Target, a (2Fe-2S)-binding protein from a Deltaproteobacteria bacterium: MPVRFHFPDGQECEVESYSQLNLLAHAQIAERSVQSRCGGHRECGTCRVRIESGKVNEPSAEELELLHRAGAAPGMRLACQVFPESADPAGQPVVVRVPGEKFVDARGKSRR

Starting binder, a nanobody of 121 residues: QVQLVESGGGSVQAGGSLRLSCAASGVTSRILFIGWFRQAPGKQREFVAAIIWNRGSTYYADSVKGRFTITRDNAKNTMYLQMDSLKPEDTAVYYCNAAFKKSALRHANYWGQGTQVTVSS

A model of the two together, with the target as the first chain:
């Protein structure tokens, strides 16, 4: 099943899904940008996306902590921590909405 | 005509090391990603490790993190997979997969023929 991205410019793209690769990697395979200041190491909080449909892993406590510290809107995920699940019995694509907003690197916020 | 030449498979004892290579030849378009997948008998093919070519970002399956390491030679269009601390559960046929840019929104994928890795306990 594919991963389908919706970008803020209205463009769509699909890429073959790999359950062991995160969504940041899938966007990179499609040669599209999803922000990531840290390169996908769950450090910066800038790779925020929304999962509109399809099966993905549940967020870890560490992902949720970073999303909270970064001030992310409810329901957002970090693309570097999201993996499509191959066990979706309906075979639905993982649909990902990429926000147009530029996010601030949360690593500068961790001083407190 | 893109061809993926895999090498470095073989048999080792548990705890041993092997180095796989995947060389892409006949490349007329930009490499997007090179990765390794493996399939043990009776199991589904699973991802092992990959590199996104332009960015150099590396990805590993949880089962191999800390034991397997990617390096590459950009001039030779070659990805290397150093496999250390091998375990019997790493036994599988290892397949190279590479994606190439075809157009702005499309990619072409190619698979190698597979190389056997056998780890004895």
């Amino acid at each position: 099943m594919p991963v389908r991205f919706h970008f803020p410019d209205g463009q769509e793209c699909e890429v073959e899904s790999y359950s062991q690769l995160n969504l940041l990697a899938h966007a990179q395979i499609a040669e599209r940008s999803v922000q990531s200041r840290c390169g996908g190491h769950r450090e910066c909080g800038t790779c925020r996306v929304r999962i509109e449909s399809g099966k993905v892993n549940e967020p870890s406590a560490e992902e949720l902590e970073l999303l909270h510290r970064a001030g992310a809107a409810p329901g957002m995920r970090l693309a570097c921590q999201v993996f499509p699940e191959s066990a979706d019995p309906a075979g639905q694509p993982v649909v990902v909405r990429v926000p147009g907003e530029k996010f601030v690197d949360a690593r500068g916020k961790s001083r407190r | 005509q893109v061809q993926l030449v895999e090498s470095g498979g073989g048999s080792v004892q548990a705890g041993g090391s092997l180095r796989l290579s995947c060389a892409a030849s006949g490349v007329t378009s930009r490499i997007l990603f090179i990765g390794w997948f493996r399939q043990a008998p009776g199991k589904q093919r699973e991802f092992v490790a990959a590199i996104i070519w332009n960015r150099g970002s590396t990805y590993y399956a949880d089962s191999v993190k800390g034991r397997f390491t990617i390096t590459r030679d950009n001039a030779k269009n070659t990805m290397y997979l150093q496999m250390d601390s091998l375990k019997p559960e790493d036994t599988a046929v290892y397949y190279c997969n590479a994606a190439f840019k075809k157009s702005a929104l499309r990619h072409a994928n190619y698979w190698g023929q597979g190389t056997q890795v056998t780890v004895s306990s």

The site spans a target strand stretch from Gln11 to Glu16, loop residues Tyr18, Gln20 and Leu21, a helix bearing Ala25, Gln28, Ile29 and Ala30, and then Glu31 to Ser33. Numbering is sequential along each chain, without an antibody scheme. Nothing here is measured in a lab: the structures are computed, as is the score behind each outcome.

Each candidate alters the working design, the best binder so far, and is compared with it.

## Candidate 1

In the binder's CDR1 loop, Arg30 forms a salt bridge with target Glu31, and Phe33 rests against target Tyr18 and Ile29. What do p.Arg30Gln and p.Phe33Val do?

Prediction: The score is about level, so the working design stays. Gln30 hydrogen bonds to Glu31 and Val33 keeps both partners, suggesting that neither the charge nor the ring is essential here.

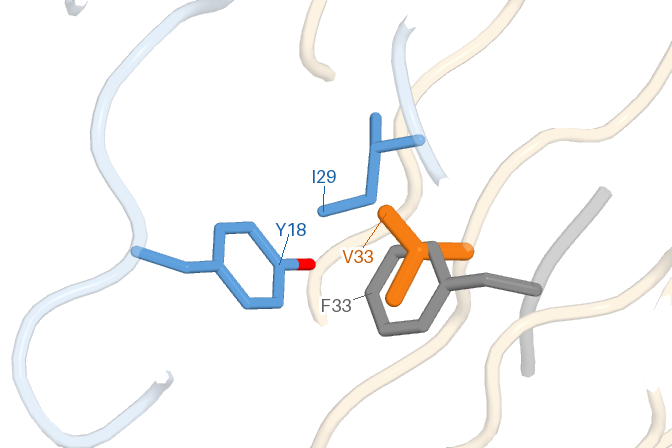
The change p.Phe33Val beside target Tyr18 and Ile29, with the old side chain gray, the new one orange and target residues blue. Dashes in these pictures mark polar contacts in a single prediction; the discussion ignores those that don't recur across predictions.

## Candidate 2

Binder Phe33 touches target Tyr18 and Ile29, Arg55 in CDR2 leans on Gln28, and Lys101 in CDR3 pairs with Glu31. How do p.Phe33Ile, p.Arg55Ser and p.Lys101His fare together?

Prediction: The candidate is inferior by the score and is dropped. With no reliable model of the complex, contacts cannot explain why.

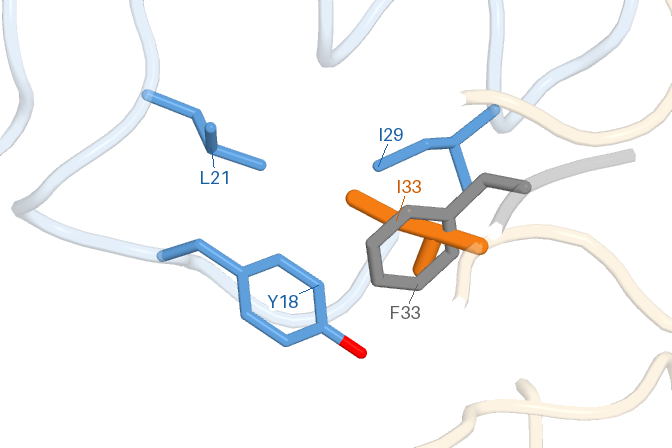
The change p.Phe33Ile with target Tyr18, Leu21 and Ile29.

## Candidate 3

Binder Phe33 meets target Tyr18 and Ile29, while CDR3's Leu105 only grazes Gln11 to Cys13 and Arg32. What follows from p.Phe33Tyr and p.Leu105His?

Prediction: Affinity is expected to stay similar, and neither change is kept. The binder shifts, Tyr33 trades Ile29 for Leu21, and His105 finds no lasting partner. Gains elsewhere, including a salt bridge from binder Asp62 to target Arg42, may offset the losses.

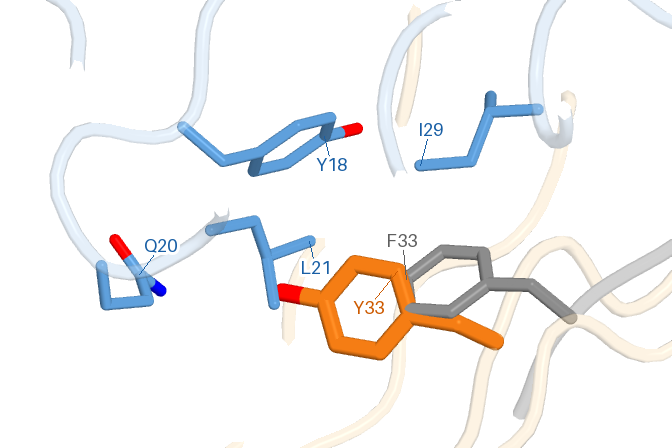
The change p.Phe33Tyr with target Tyr18, Gln20, Leu21 and Ile29.

## Candidate 4

Binder Leu32 and Lys101 both touch target Glu31, the lysine through a salt bridge, and CDR3's His107 has no steady partner. What happens with p.Leu32Thr, p.Lys101Leu and p.His107Thr?

Prediction: This candidate is predicted to bind more tightly and becomes the working design. Thr32 touches target Ile29 and Glu31 and hydrogen bonds to Ile29's backbone, while Thr107 bonds backbone to backbone with Glu14. Leu101 merely brushes Ala30 and Glu31. The new hydrogen bonds plausibly outweigh the lost salt bridge, though no change is tested alone.

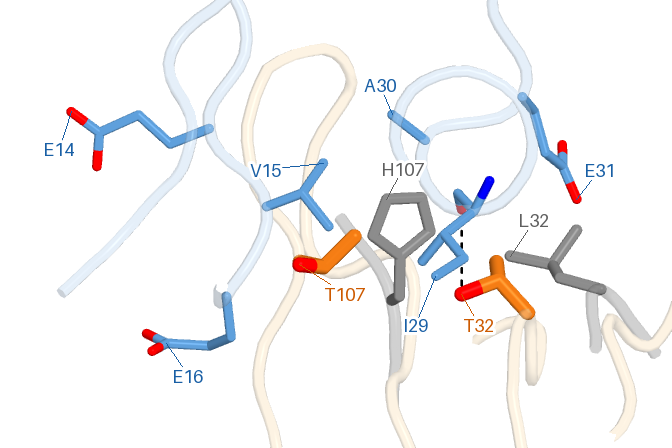
The changes p.His107Thr and p.Leu32Thr with target Glu14 to Glu16 and Ile29 to Glu31.

## Candidate 5

In CDR3, Ala99 scarcely reaches target Ile29, and Ser103 makes no steady contact. Where do p.Ala99Leu and p.Ser103Pro lead?

Prediction: The pair is expected to enhance affinity greatly, and both are carried forward. Leu99 lies against target Glu16 and Tyr18, while Pro103 stays off the target. Binder Leu105 now meets Cys13 and Arg32, and Arg106 meets Glu14. Leucine probably fills a gap, and proline may stiffen the loop.

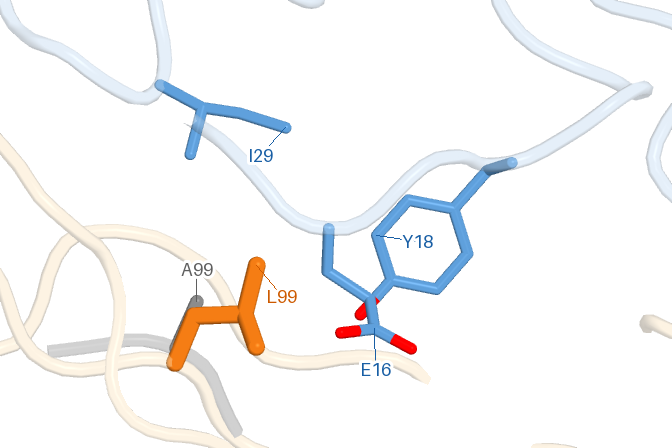
The change p.Ala99Leu with target Glu16, Tyr18 and Ile29.

## Candidate 6

Binder Leu99 contacts target Glu16 and Tyr18, Leu101 sits on Ala30 and Glu31, and Thr107 runs along Glu14 to Glu16, hydrogen bonding to their backbone. What comes of p.Leu99Glu, p.Leu101Arg and p.Thr107Val?

Prediction: Far inferior by the score, the candidate is set aside. No dependable pose emerges, but an acid beside target Glu16 could be repelled, and valine lacks threonine's hydroxyl.

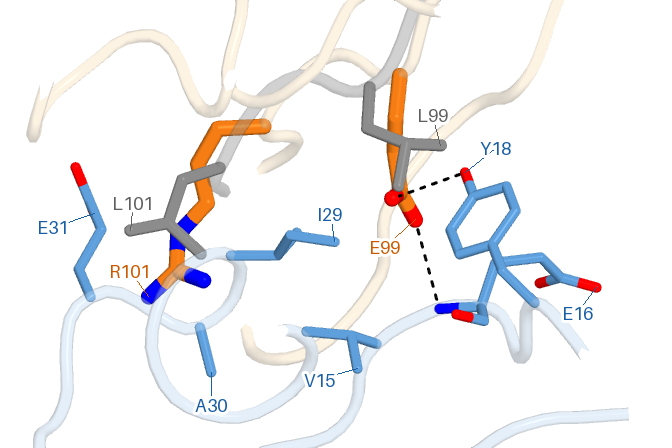
The changes p.Leu99Glu and p.Leu101Arg with target Val15, Glu16, Tyr18 and Ile29 to Glu31.

## Candidate 7

Binder Thr32 bonds to the backbone of target Ile29, Leu99 meets Glu16 and Tyr18, and Leu101 meets Ala30 and Glu31. What is the effect of p.Thr32Val, p.Leu99Val and p.Leu101Lys?

Prediction: Binding is predicted to be much weaker, so the working design stands. The binder shifts: Val32 touches Ile29 without the hydrogen bond, Val99 keeps only Tyr18, and Lys101 has no steady partner. Several supports seem to give way together.

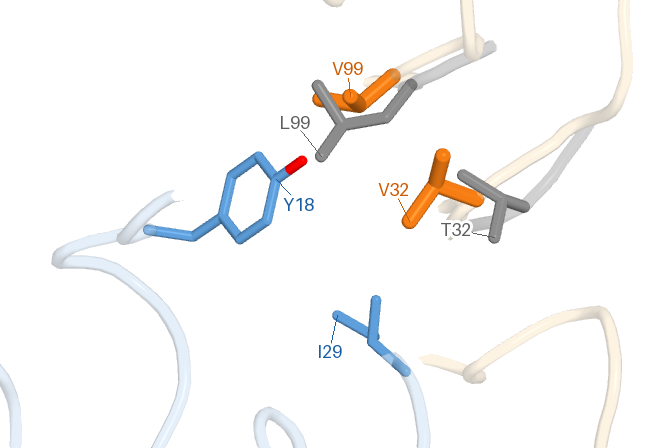
The changes p.Thr32Val and p.Leu99Val with target Tyr18 and Ile29, the old binder laid onto the new pose.

## Candidate 8

Ile31 in CDR1 has no steady target contact, and Ala104 in CDR3 just skims target Glu12. Do p.Ile31Leu and p.Ala104Thr matter?

Prediction: The candidate is superior by the score and becomes the working design. Neither new residue holds the target, although binder Leu99 now also reaches target Ile29. The effect may come through loop shape, since direct contacts do not explain it.

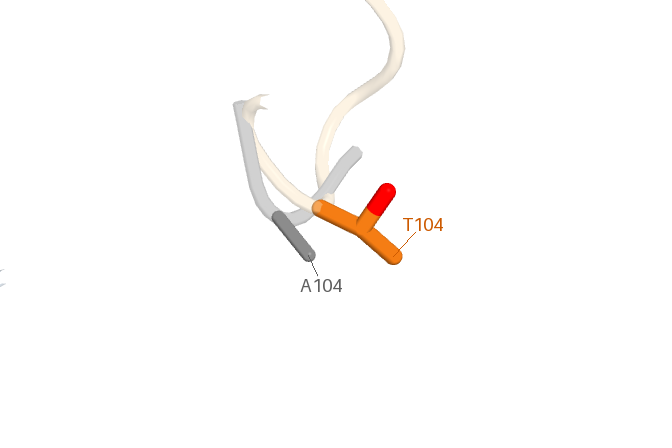
The change p.Ala104Thr, with no target residue close enough to draw.

## Candidate 9

Binder Thr32 bonds to target Ile29, and CDR2's Ile52 covers Ala25, Gln28 and Ile29. Leu105 touches Gln11, Cys13 and Arg32 and pairs its backbone with Glu14. How does the binder respond to p.Thr32Tyr, p.Ile52Asn and p.Leu105Ser?

Prediction: These changes are expected to reduce affinity sharply and are discarded. The placement is uncertain, but tyrosine may crowd the helix while the two polar replacements give up hydrophobic packing.

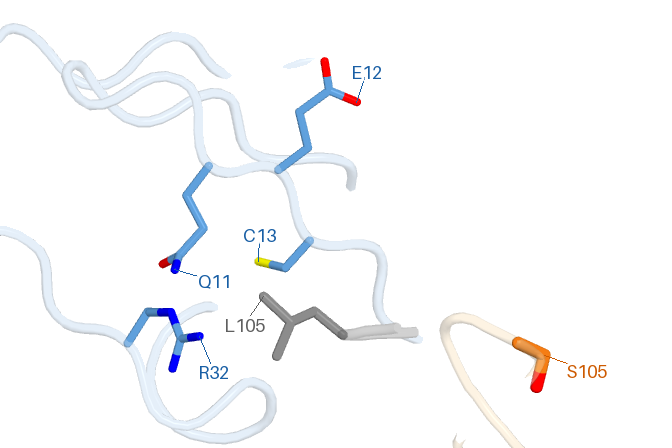
The change p.Leu105Ser with target Gln11 to Cys13 and Arg32, the variant laid onto the earlier design's pose.

## Candidate 10

Binder Arg55 leans on target Gln28, and CDR3's Asn109 on Glu16. What do p.Arg55Gly and p.Asn109Ser bring?

Prediction: The score hardly moves, and the working design is retained. Gly55 loses contact, while Ser109 hydrogen bonds to Glu16. Either the arginine contributes little or the new bond compensates.

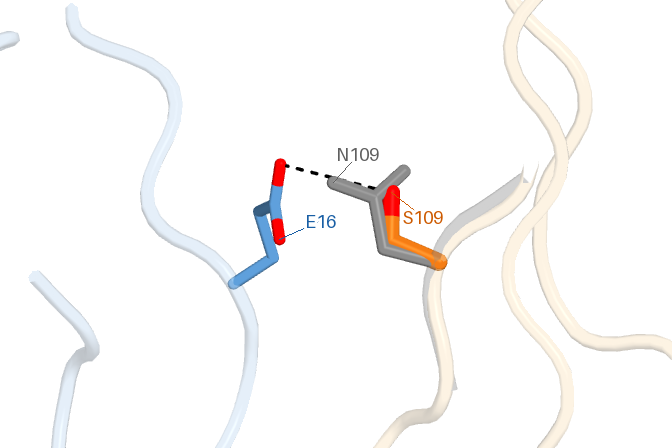
The change p.Asn109Ser with target Glu16.

## Candidate 11

Binder Arg55 touches target Gln28, and Leu101 lies on Ala30 and Glu31. How do p.Arg55Leu and p.Leu101Tyr perform?

Prediction: The candidate is predicted to bind far more weakly and is not kept. Leu55 still touches Gln28, but Tyr101 retains only Ala30, and binder Thr107 loses its backbone bond to target Glu14. Since position 55 accepted glycine, the likelier cause is the bulky ring displacing CDR3.

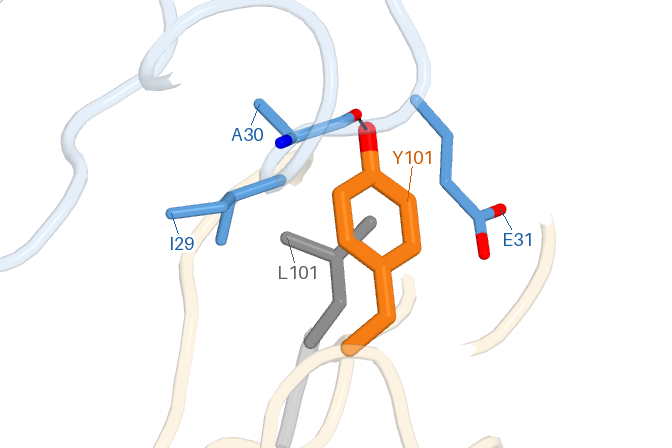
The change p.Leu101Tyr with target Ile29, Ala30 and Glu31.

## Candidate 12

In CDR3, Asn97 hydrogen bonds to target Tyr18, Leu99 spans Glu16, Tyr18 and Ile29, and Asn109 touches Glu16. What results from p.Asn97Asp, p.Leu99Glu and p.Asn109Leu?

Prediction: By the score this is far inferior, and it goes no further. The complex cannot be modelled reliably, though two added acids may be unwelcome near target Glu16.

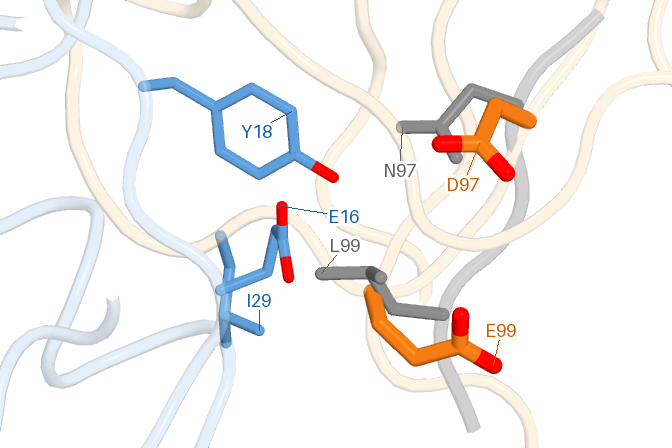
The changes p.Leu99Glu and p.Asn97Asp with target Glu16, Tyr18 and Ile29, the variant laid onto the earlier design's pose.

## Candidate 13

Binder Thr32 touches target Ile29 and bonds to its backbone, whereas Thr104 has no steady partner. What happens with p.Thr32Val and p.Thr104Ser?

Prediction: A large drop in affinity is expected, so both threonines stay. Val32 contacts Ile29 and Glu31 without the hydrogen bond, and Ser104 remains off the target. Valine is about threonine's size, which points to the missing hydroxyl, although position 104 may contribute.

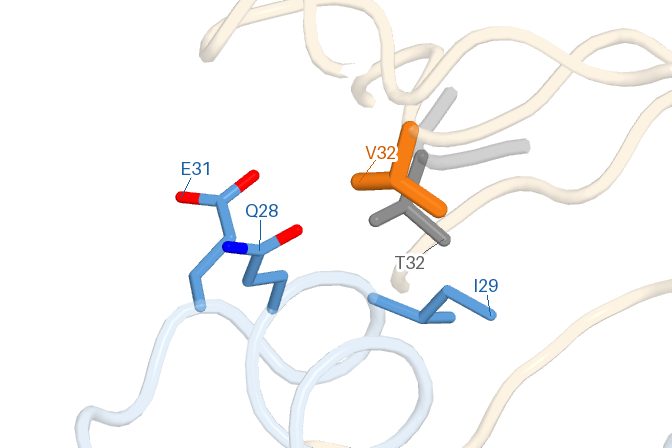
The change p.Thr32Val with target Gln28, Ile29 and Glu31.

## Candidate 14

Binder Thr32 bonds to target Ile29, and CDR3's Arg106 forms a salt bridge with Glu14. What about p.Thr32Arg with p.Arg106Asn?

Prediction: Much weaker binding is predicted, and the pair is rejected. No trustworthy pose is found. Arginine may be too long for threonine's place, and asparagine cannot form the salt bridge.

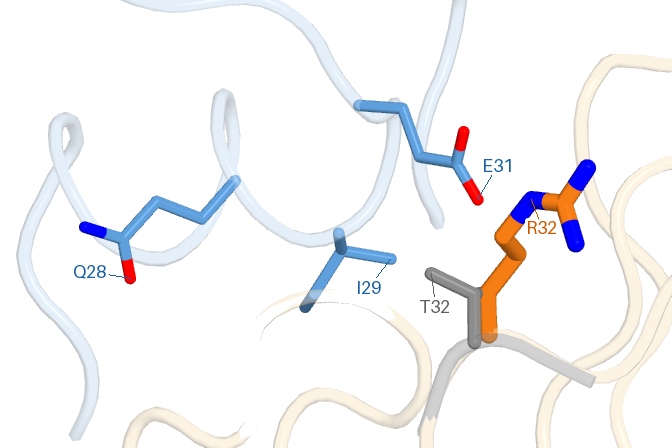
The change p.Thr32Arg with target Gln28, Ile29 and Glu31.

## Candidate 15

Binder Phe33 rests on target Tyr18 and Ile29, and Asn109 on Glu16. How do p.Phe33His and p.Asn109His compare?

Prediction: The candidate is markedly inferior by the score and is abandoned. Without a settled pose the cause is unclear. Position 33 accepted valine and tyrosine earlier, so histidine may be too polar there, or too large at 109.

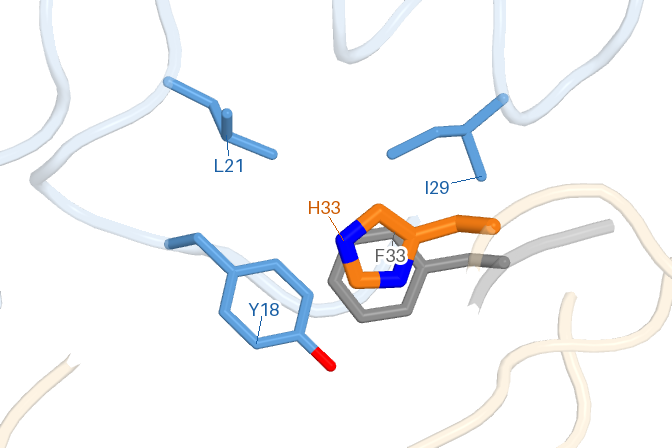
The change p.Phe33His with target Tyr18, Leu21 and Ile29.

## Candidate 16

CDR2's Tyr59 lies on target Leu21 and Ala25, while Thr107 follows the strand from Glu14 to Glu16. What do p.Tyr59Trp and p.Thr107Glu do?

Prediction: They are expected to reduce affinity greatly, and neither is adopted. The pose is unreliable, but glutamate would sit between two target acids, and tryptophan may be oversized.

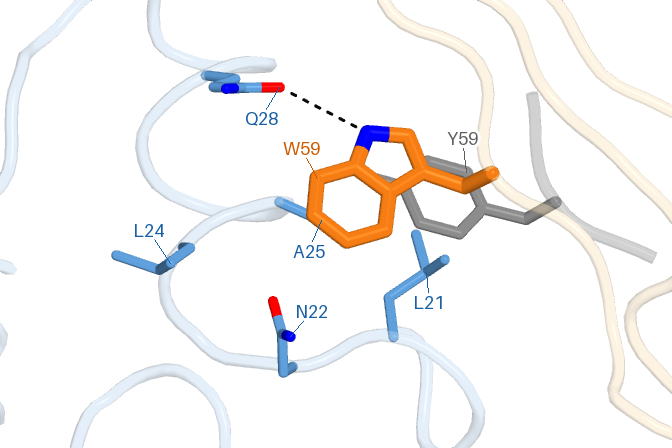
The change p.Tyr59Trp with target Leu21, Asn22, Leu24, Ala25 and Gln28.

## Candidate 17

Binder Leu99 contacts target Glu16, Tyr18 and Ile29, and Leu105 contacts Gln11, Cys13, Arg32 and the Glu14 backbone. Where do p.Leu99Gly and p.Leu105Tyr leave the design?

Prediction: It is predicted to bind more weakly, so both leucines remain. Gly99 has no steady contact. Tyr105 loses Gln11 but keeps the rest and hydrogen bonds to Arg32, making the emptied space at 99 the likelier cost.

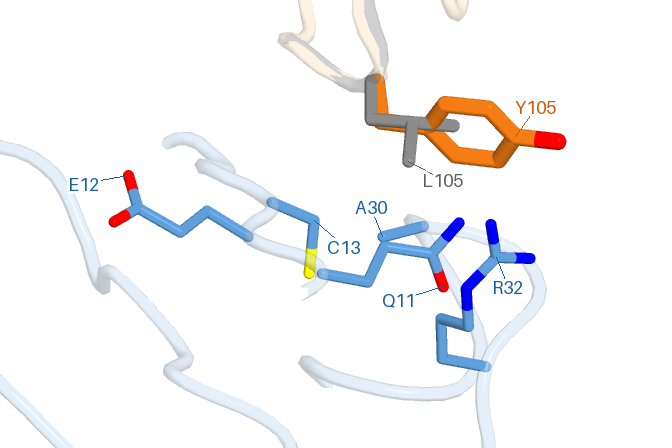
The change p.Leu105Tyr with target Gln11 to Cys13, Ala30 and Arg32.

## Candidate 18

Binder Tyr59 touches target Leu21 and Ala25, Leu105 touches Gln11, Cys13 and Arg32, and Arg106 pairs with Glu14. What follows from p.Tyr59Phe, p.Leu105Phe and p.Arg106Glu?

Prediction: The candidate is far inferior by the score and is not taken up. Phe59 keeps its partners, and Phe105 loses Arg32. Glu106 places a negative charge beside Glu14, and that repulsion is probably the main cost.

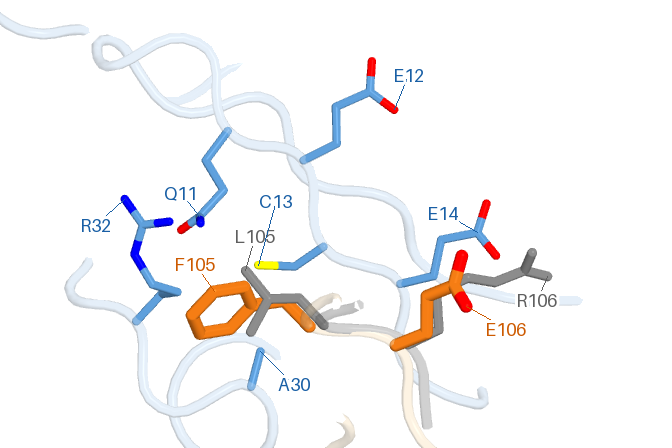
The changes p.Leu105Phe and p.Arg106Glu with target Gln11 to Glu14, Ala30 and Arg32.

## What this target wants

The best design is candidate 8, which is predicted to bind far more tightly than the start and has a confidently modelled interface. It carries p.Ile31Leu, p.Leu32Thr, p.Ala99Leu, p.Lys101Leu, p.Ser103Pro, p.Ala104Thr and p.His107Thr.

Final sequence: QVQLVESGGGSVQAGGSLRLSCAASGVTSRLTFIGWFRQAPGKQREFVAAIIWNRGSTYYADSVKGRFTITRDNAKNTMYLQMDSLKPEDTAVYYCNALFLKPTLRTANYWGQGTQVTVSS

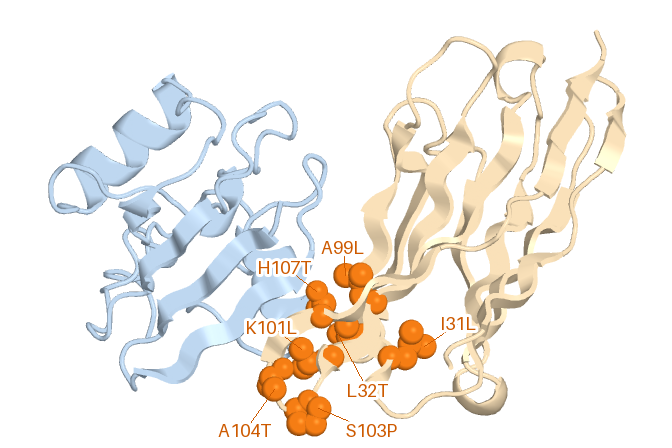
The whole final complex, with the target pale blue, the binder pale orange and side chains that differ from the start as orange spheres.

The predictions favor a CDR3 laid along the target's strand, with binder Leu105 and Thr107 bonding to the backbone of Glu14 and positively charged Arg106 pairing with its side chain. They also favor a small hydroxyl-bearing residue, threonine, at binder position 32 to reach the backbone of target Ile29.

Around these bonds, the favored side chains are mostly hydrophobic: leucine at 99 and 101, Phe33 and framework Phe37 against target Tyr18, and Ile52 and Tyr59 against the helix. Binder Asn97 adds a hydrogen bond to Tyr18, while positions 30 and 55 appear more forgiving.

Because the changes come in groups, individual roles remain inferences. Even so, the predictions argue against acids at binder positions 99, 106 and 107 near target Glu14 and Glu16, against shrinking Leu99, against a bulky ring at 101, and against replacing Thr32 with a larger or purely hydrophobic side chain.